# Side-chain edits in a minibinder against a GIY-YIG domain-containing protein

The target is a GIY-YIG domain-containing protein from Puniceicoccaceae bacterium.

Target sequence: MSSYSQSGTWSVYIIRCADSTLYTGISTNVTRRFEEHTSSSPRSAKYLRGRTPLELIYAKEIGTQSEATIEERRIKALTKAQKLNLVAELS

Starting binder sequence: QSSRLSRDEIERASRRFMRLMRNGNVALALNALYRLARRDERAAEEILRRARSKFSRRQRRRVFREFREFIRRRRAQ

Co-folded model of the target and the binder:
Amino acid sequence: MSSYSQSGTWSVYIIRCADSTLYTGISTNVTRRFEEHTSSSPRSAKYLRGRTPLELIYAKEIGTQSEATIEERRIKALTKAQKLNLVAELS
Amino acid sequence: QSSRLSRDEIERASRRFMRLMRNGNVALALNALYRLARRDERAAEEILRRARSKFSRRQRRRVFREFREFIRRRRAQ
Repeated sequence: MSSYSQSGTWSVYIIRCADSTLYTGISTNVTRRFEEHTSSSPRSAKYLRGRTPLELIYAKEIGTQSEATIEERRIKALTKAQKLNLVAELS
Repeated sequence: QSSRLSRDEIERASRRFMRLMRNGNVALALNALYRLARRDERAAEEILRRARSKFSRRQRRRVFREFREFIRRRRAQ
């Protein structure tokens, strides 16, 4: 019997804001995290409040939280153009 | 409620969903399906149903669970 839950697999994601800025984050459930960001929830990132509408443009499964944190840091250091190249490569 | 998807819109959305799934972009595929469900739940369900035979068993279980949970949360609000 295979497991129905794989909690602990971390993904990195990128959100495009209404002002065209890009936000990078990590989560074990990107779709739920994105919903939190869009719903005016207290759990939404402070940076994203007031920058709606939001668009999820990139998501990639990484592995452990440590691995995803490293990848998050790497992506945050990229220019906007470099981040958009990541998005294009996944299309 | 927004207007329902036309047959052409459903076909385009289905092709995009399938492309994202084939490329391993499951989170993006689910996000696209959720946006459609906010507009037309039946169309989103149809797209998922049509795509079922194309998924591995593991992907099917994940996708069904995530979609059912999303619909439950949406209907509770």

All structures here are computed, so every effect on binding is a prediction rather than a measurement.

## Methionine in place of Asn25, glutamine in place of Tyr34

This mutant's predicted grip on the target loosens. In the starting design, binder loop residue Asn25 hydrogen-bonds to the backbone of target Leu90, while Tyr34, in the binder's second helix, rests against target Thr31. The mutant has no reliable modelled pose, and either edit could be responsible. The starting design remains the current lead.

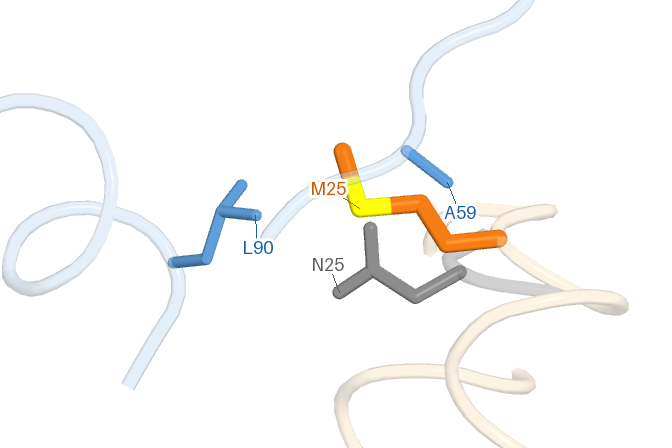
Methionine in place of Asn25 near target Ala59 and Leu90, with the old side chain gray, the new one orange and target residues blue. Here and below, any dashes link polar atoms that lie close in one sampled model; the discussion ignores those that don't recur across predictions.

## Methionine in place of Asn25

On its own, this edit has an unfavorable predicted effect on binding, and the binder again cannot be placed with confidence. Methionine lacks the amide of asparagine, so losing the hydrogen bond to the target backbone is a plausible cause. Asn25 stays.

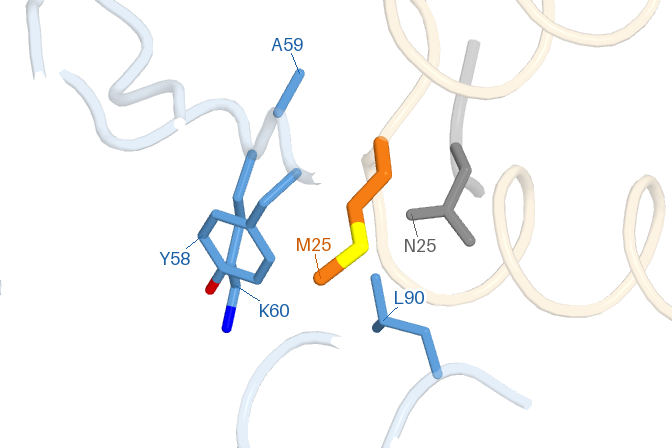
Methionine in place of Asn25, with target Tyr58, Ala59, Lys60 and Leu90.

## Aspartate in place of Glu66

This edit seems to hurt predicted binding and is dropped. Glu66, in the binder's fourth helix, hydrogen-bonds to Asn29 in a target loop. Aspartate keeps the charge but is a methylene shorter and may not reach, although the mutant's pose is too uncertain to confirm this.

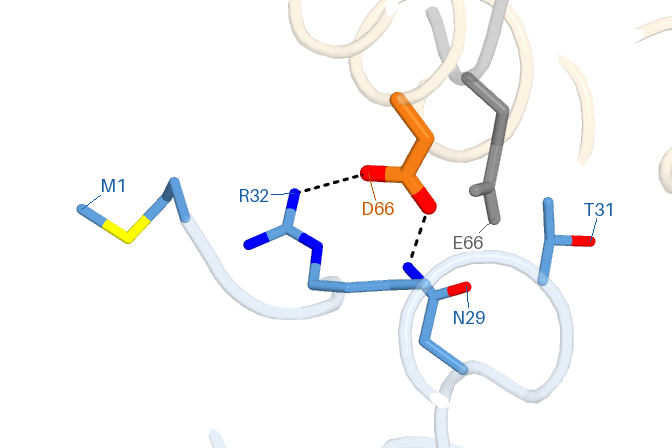
Aspartate in place of Glu66, with target Asn29, Thr31 and Arg32.

## Arginine in place of Asn23

With arginine here, predicted binding stays about level. Asn23, in the binder's first helix, only grazes target Leu90 and Ser91. The longer arginine lies against Leu90 and hydrogen-bonds to the backbone of target Glu89 and Leu90, while binder Asn25 gains a bond to the backbone of target Ala59. These additions bring no clear benefit, and the current lead is unchanged.

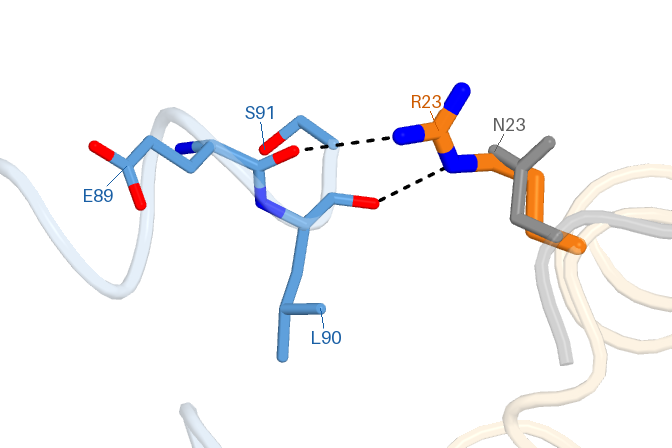
Arginine in place of Asn23, with target Glu89, Leu90 and Ser91.

## Tyrosine in place of Arg58

Under this edit, the interface is expected to become neither stronger nor weaker. Arg58, in the binder's fourth helix, has no persistent partner on the target. Tyrosine reaches target Gln6, but this contact apparently adds little, and the edit is not kept.

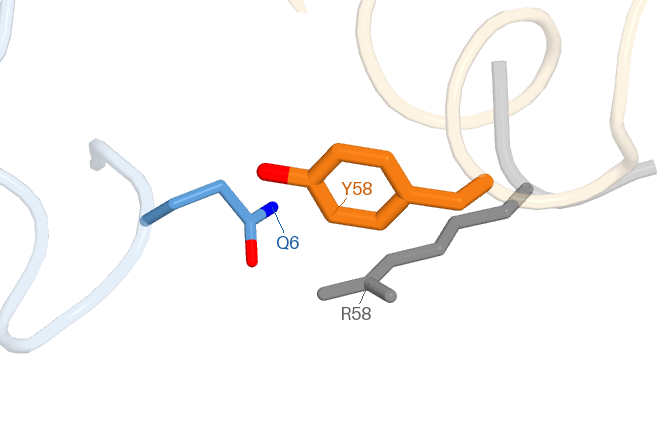
Tyrosine in place of Arg58, with target Gln6.

## Methionine in place of Asn31

As a variant of the current lead, this mutant is a weaker predicted binder. Asn31, in the binder's second helix, sits against Phe34 of a target helix and Leu56 of a target strand. Methionine might seem to suit such nonpolar neighbors, yet no dependable pose emerges, and Asn31 is retained.

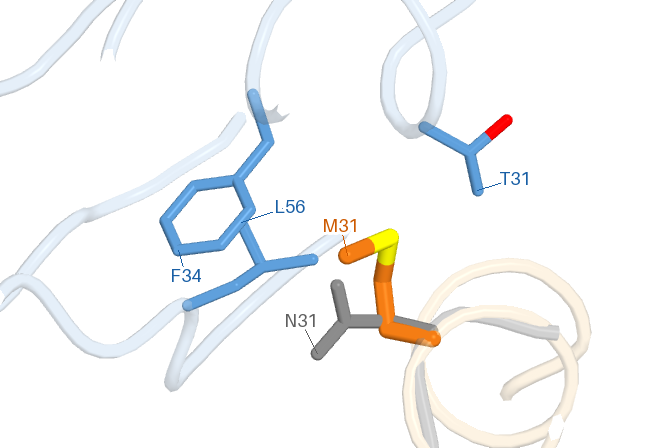
Methionine in place of Asn31, with target Thr31, Phe34 and Leu56.

## Isoleucine in place of Asn31

The modelled grip loosens with isoleucine as well, and the edit is discarded. The mutant's placement is uncertain, so its contacts cannot be compared with those of Asn31. Together with methionine, it suggests that hydrophobicity alone is insufficient beside target Phe34 and Leu56.

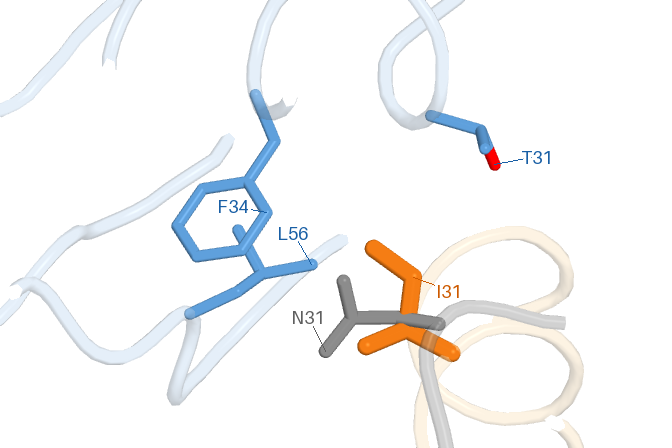
Isoleucine in place of Asn31, with target Thr31, Phe34 and Leu56.

## Methionine in place of Asn25, leucine in place of Arg61

The computed effect of this pair is unfavorable for binding, and neither edit is kept. Arg61, in the binder's fourth helix, has no stable target contact to lose. The pose is unreliable, as with methionine at position 25 alone, so leucine evidently does not compensate for that edit.

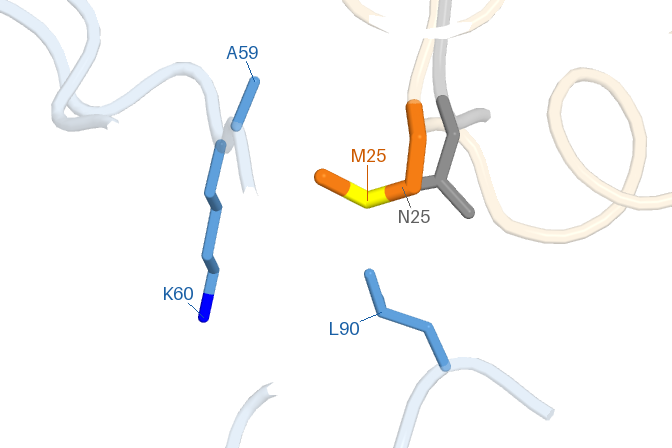
Methionine in place of Asn25, with target Ala59, Lys60 and Leu90.

## Tyrosine in place of Asn31, glutamine in place of Tyr34

This pair seems to help predicted binding greatly, and the mutant becomes the current lead. Binder Tyr31 keeps the packing against target Phe34 and Leu56 and adds a hydrogen bond to the Leu56 backbone. Tyrosine offers both a broad ring and a polar tip, a combination that methionine and isoleucine lack.

Binder Gln34 only brushes target Thr31 and Glu35, where the old tyrosine packed against Thr31. Binder Leu30 now meets Thr31 and Asn25 bonds to the backbone of target Ala59, while binder Phe70 leaves Glu35. The contacts point toward Tyr31, but this mutant cannot separate the two edits.

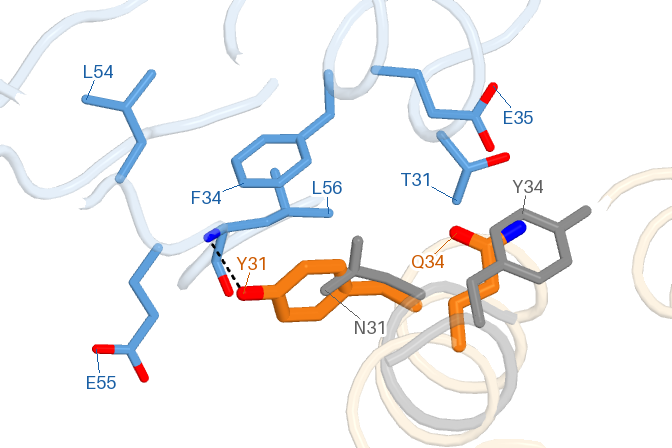
Tyrosine in place of Asn31 and glutamine in place of Tyr34, with target Thr31, Phe34, Glu35 and Leu56.

## Arginine in place of Asn23 and of Gly24

With both arginines in place, predicted binding rises, and this mutant takes over as the current lead. Where Asn23 scarcely met target Leu90, Arg23 hydrogen-bonds to the backbone of Leu90 and Ser91, at the target's C-terminus. Binder Leu28 also gains target Ala59, and Phe70 returns to target Glu35.

Arg24, in the binder loop, has no lasting target contact, and neither did the glycine, though the edit could alter the loop's shape. Since Arg23 alone was neutral in the starting design, the gain may depend on Arg24, on the edits already adopted, or on both.

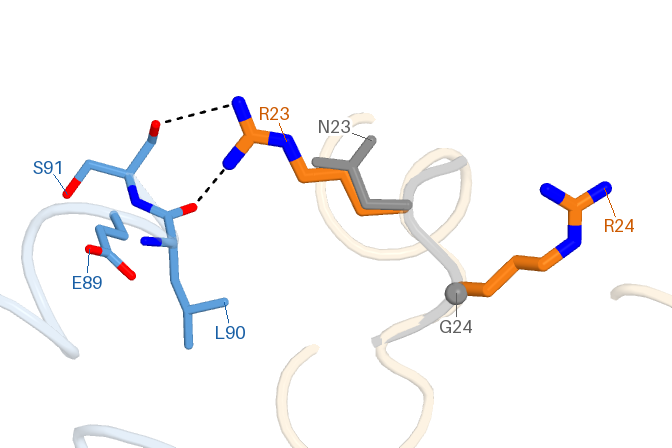
Arginine in place of Asn23 and of Gly24, with target Glu89, Leu90 and Ser91.

## Isoleucine in place of Leu28

Under this edit, the interface is predicted to become much weaker, so Leu28 stays. Both side chains, projecting from the binder's second helix, contact target strand residues Leu56, Tyr58 and Ala59. The losses lie nearby: binder Arg23 and Asn25 give up their bonds to the backbone of target Leu90 and Ala59, respectively. Isoleucine branches closer to the main chain and may shift the helix enough to disturb them.

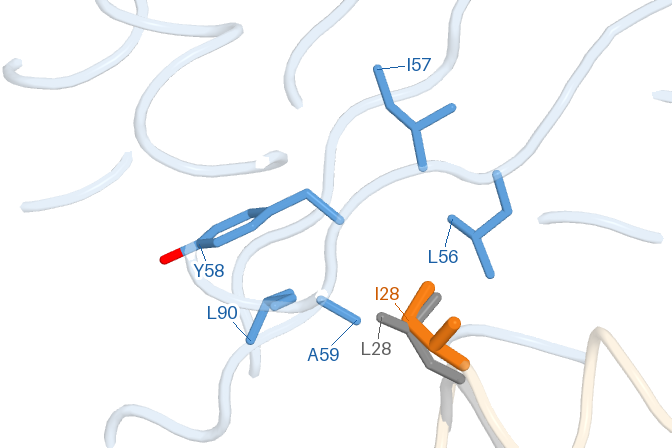
Isoleucine in place of Leu28, with target Leu56, Ile57, Tyr58 and Ala59.

## Leucine in place of Arg23, asparagine in place of Tyr31

Relative to the current lead, this mutant is a far weaker predicted binder and is set aside. Leucine cannot reproduce the arginine's hydrogen bonds and hardly reaches target Leu90. Asn31 still meets target Leu56 but loses the tyrosine's backbone bond and its packing against target Phe34 and Glu55. Binder Leu28, Glu66 and Phe70 also lose contacts. Either edit could contribute.

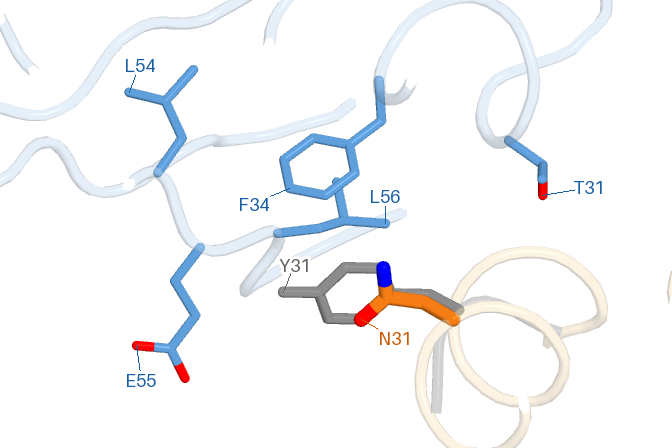
Asparagine in place of Tyr31, with target Phe34, Glu55 and Leu56.

## Lysine in place of Leu30, lysine in place of Arg73

The predicted grip loosens sharply, and both edits are dropped. Binder Leu30, in the second helix, packs against target Thr31. Binder Arg73, in the fourth, forms a salt bridge with target Glu35 despite the like charge of target Arg32 nearby. The first edit puts charge into a packing contact and the second shortens the bridging side chain, but without a trustworthy pose neither can be singled out.

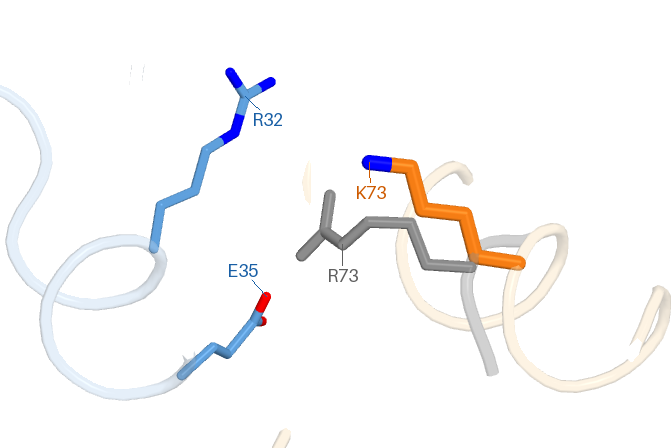
Lysine in place of Arg73, overlaid on the earlier design's pose, with target Arg32 and Glu35.

## Asparagine in place of Tyr31

Alone, this reversion has a strongly unfavorable predicted effect on binding. Asparagine again retains only the packing against target Leu56, losing the backbone bond and the contacts with target Phe34 and Glu55. Binder Arg23, Glu66 and Phe70 lose contacts too, and new ones from binder Arg19 to target Ser91 and binder Arg35 to Glu55 do not compensate. This isolates Tyr31 as a major support of the current lead, which keeps it.

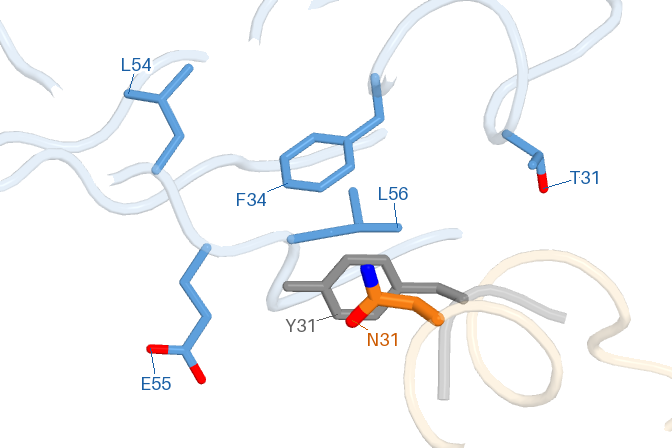
Asparagine in place of Tyr31, with target Thr31, Phe34, Glu55 and Leu56.

## Phenylalanine in place of Tyr31, isoleucine in place of Arg73

These edits seem to hurt predicted binding severely and are not carried forward. Phenylalanine keeps the ring but lacks the hydroxyl that presumably bonds to the backbone of target Leu56, while isoleucine cannot form a salt bridge with target Glu35. The pose is unresolved, and the paired edits leave the hydroxyl's own contribution open.

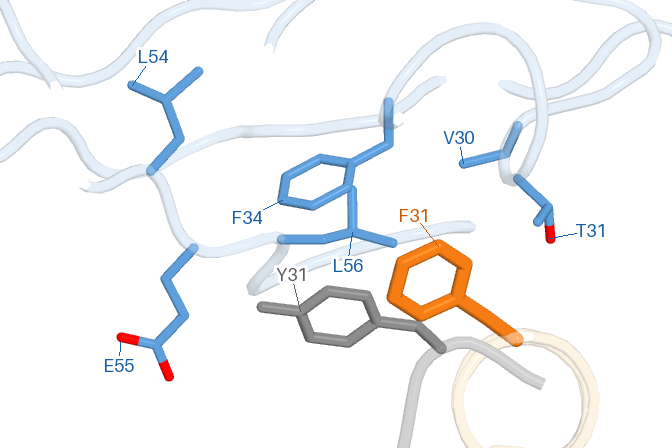
Phenylalanine in place of Tyr31, with target Phe34, Glu55 and Leu56.

## Glutamine in place of Ala27, asparagine in place of Tyr31

With this pair in place, computed binding falls steeply, and the current lead stands. Ala27, in the binder's second helix, sits against target Val30, where glutamine might be too bulky. However, no convincing pose is found, and removing Tyr31 is already very costly, so little can be inferred about position 27.

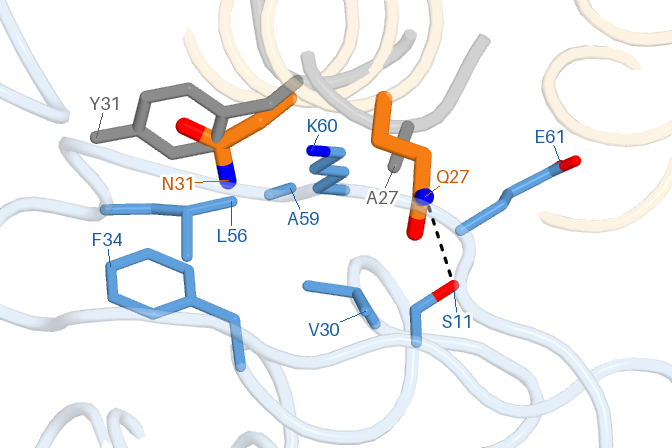
Glutamine in place of Ala27 and asparagine in place of Tyr31, with target Val30, Phe34 and Leu56.

## Tyrosine in place of Arg23, isoleucine in place of Asn25

Under these edits, the interface is expected to become far weaker, and neither is adopted. Both replace binder residues that bond to the target backbone, Arg23 at Leu90 and Ser91, and Asn25 at Ala59. Tyrosine lacks arginine's charge and flexibility, and isoleucine has no polar group. Either loss is a plausible cause, though the pose is too doubtful to tell.

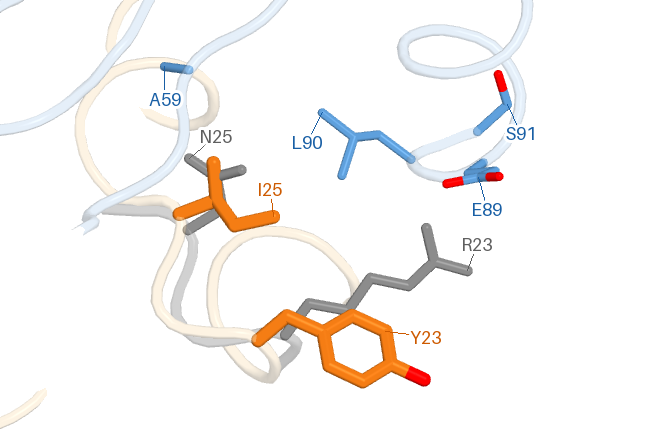
Tyrosine in place of Arg23 and isoleucine in place of Asn25, with target Ala59, Leu90 and Ser91.

## Aspartate in place of Asn25, methionine in place of Leu30

Compared with the current lead, this mutant is a much weaker predicted binder and is discarded. Aspartate resembles asparagine in shape but cannot donate a hydrogen bond, which would matter if the partner on target Ala59 is the backbone carbonyl. Methionine also changes the side chain facing target Thr31. No secure pose is available to distinguish these effects.

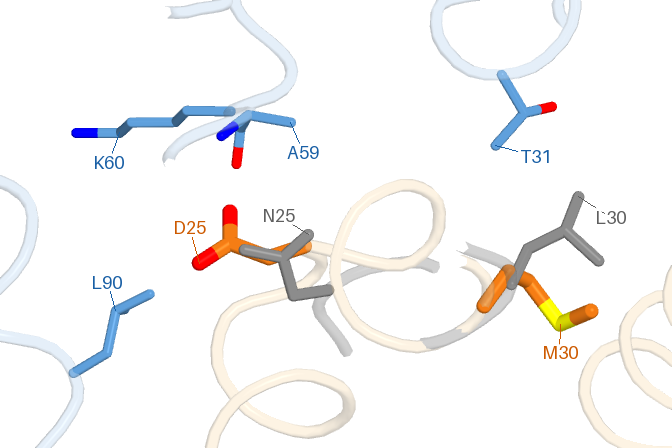
Aspartate in place of Asn25 and methionine in place of Leu30, with target Thr31, Ala59 and Leu90.

## Methionine in place of Leu28

The predicted grip on the target tightens, and this mutant becomes the current lead. Met28 keeps the contacts with target Leu56, Tyr58 and Ala59 and extends them to Ile57. Its flexible, unbranched chain may follow the strand more closely than leucine or isoleucine can. Packing against target Glu55 also passes from binder Tyr31 to binder Arg35.

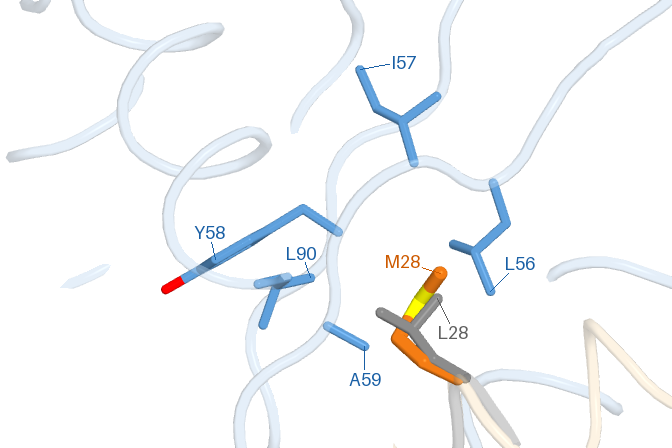
Methionine in place of Leu28, with target Leu56, Ile57, Tyr58 and Ala59.

## The resulting design

The best design overall carries arginine in place of Asn23 and Gly24, methionine in place of Leu28, tyrosine in place of Asn31 and glutamine in place of Tyr34. It is predicted to bind far better than the starting design, with a confidently modelled interface.

Final binder sequence: QSSRLSRDEIERASRRFMRLMRRRNVAMALYALQRLARRDERAAEEILRRARSKFSRRQRRRVFREFREFIRRRRAQ

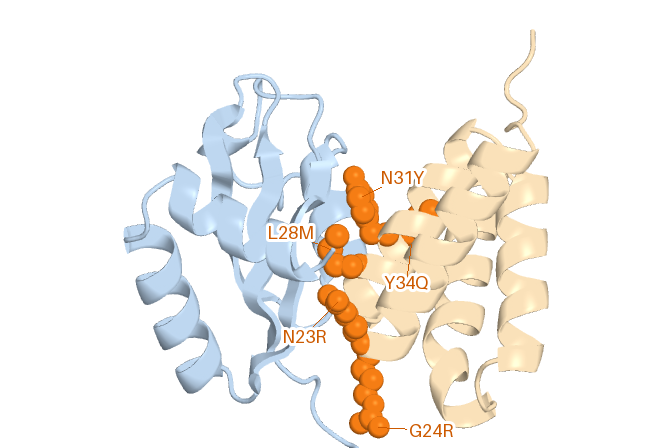
The whole final complex, with the target pale blue, the binder pale orange and side chains that differ from the start as orange spheres.

## What the target wants from a binder

The predictions favor an interface built on the binder's second helix and the loop before it. Position 31 is best served by tyrosine, which packs against target Phe34 and Leu56 and bonds to the Leu56 backbone. Position 28 favors flexible, nonpolar methionine along target Leu56 to Ala59. Position 25 favors asparagine, bonded to the backbone of target Ala59.

Arg23 bonds to the backbone of target Glu89 and Leu90 in the final model, although its benefit appears only alongside other edits. Binder Ala27 and Leu30 provide nonpolar packing against target Val30 and Thr31, and binder Arg35 and Arg73 form salt bridges with target Glu55 and Glu35, respectively. None of these supporting positions is tested alone.

The predictions disfavor methionine at binder position 25, isoleucine at 28, and asparagine, methionine or isoleucine at 31, as well as shortening Glu66 to aspartate in the starting design. Overall, they favor closely fitted nonpolar packing combined with hydrogen bonds to the target's backbone, and suggest that extra hydrophobicity or extra contacts alone are not enough.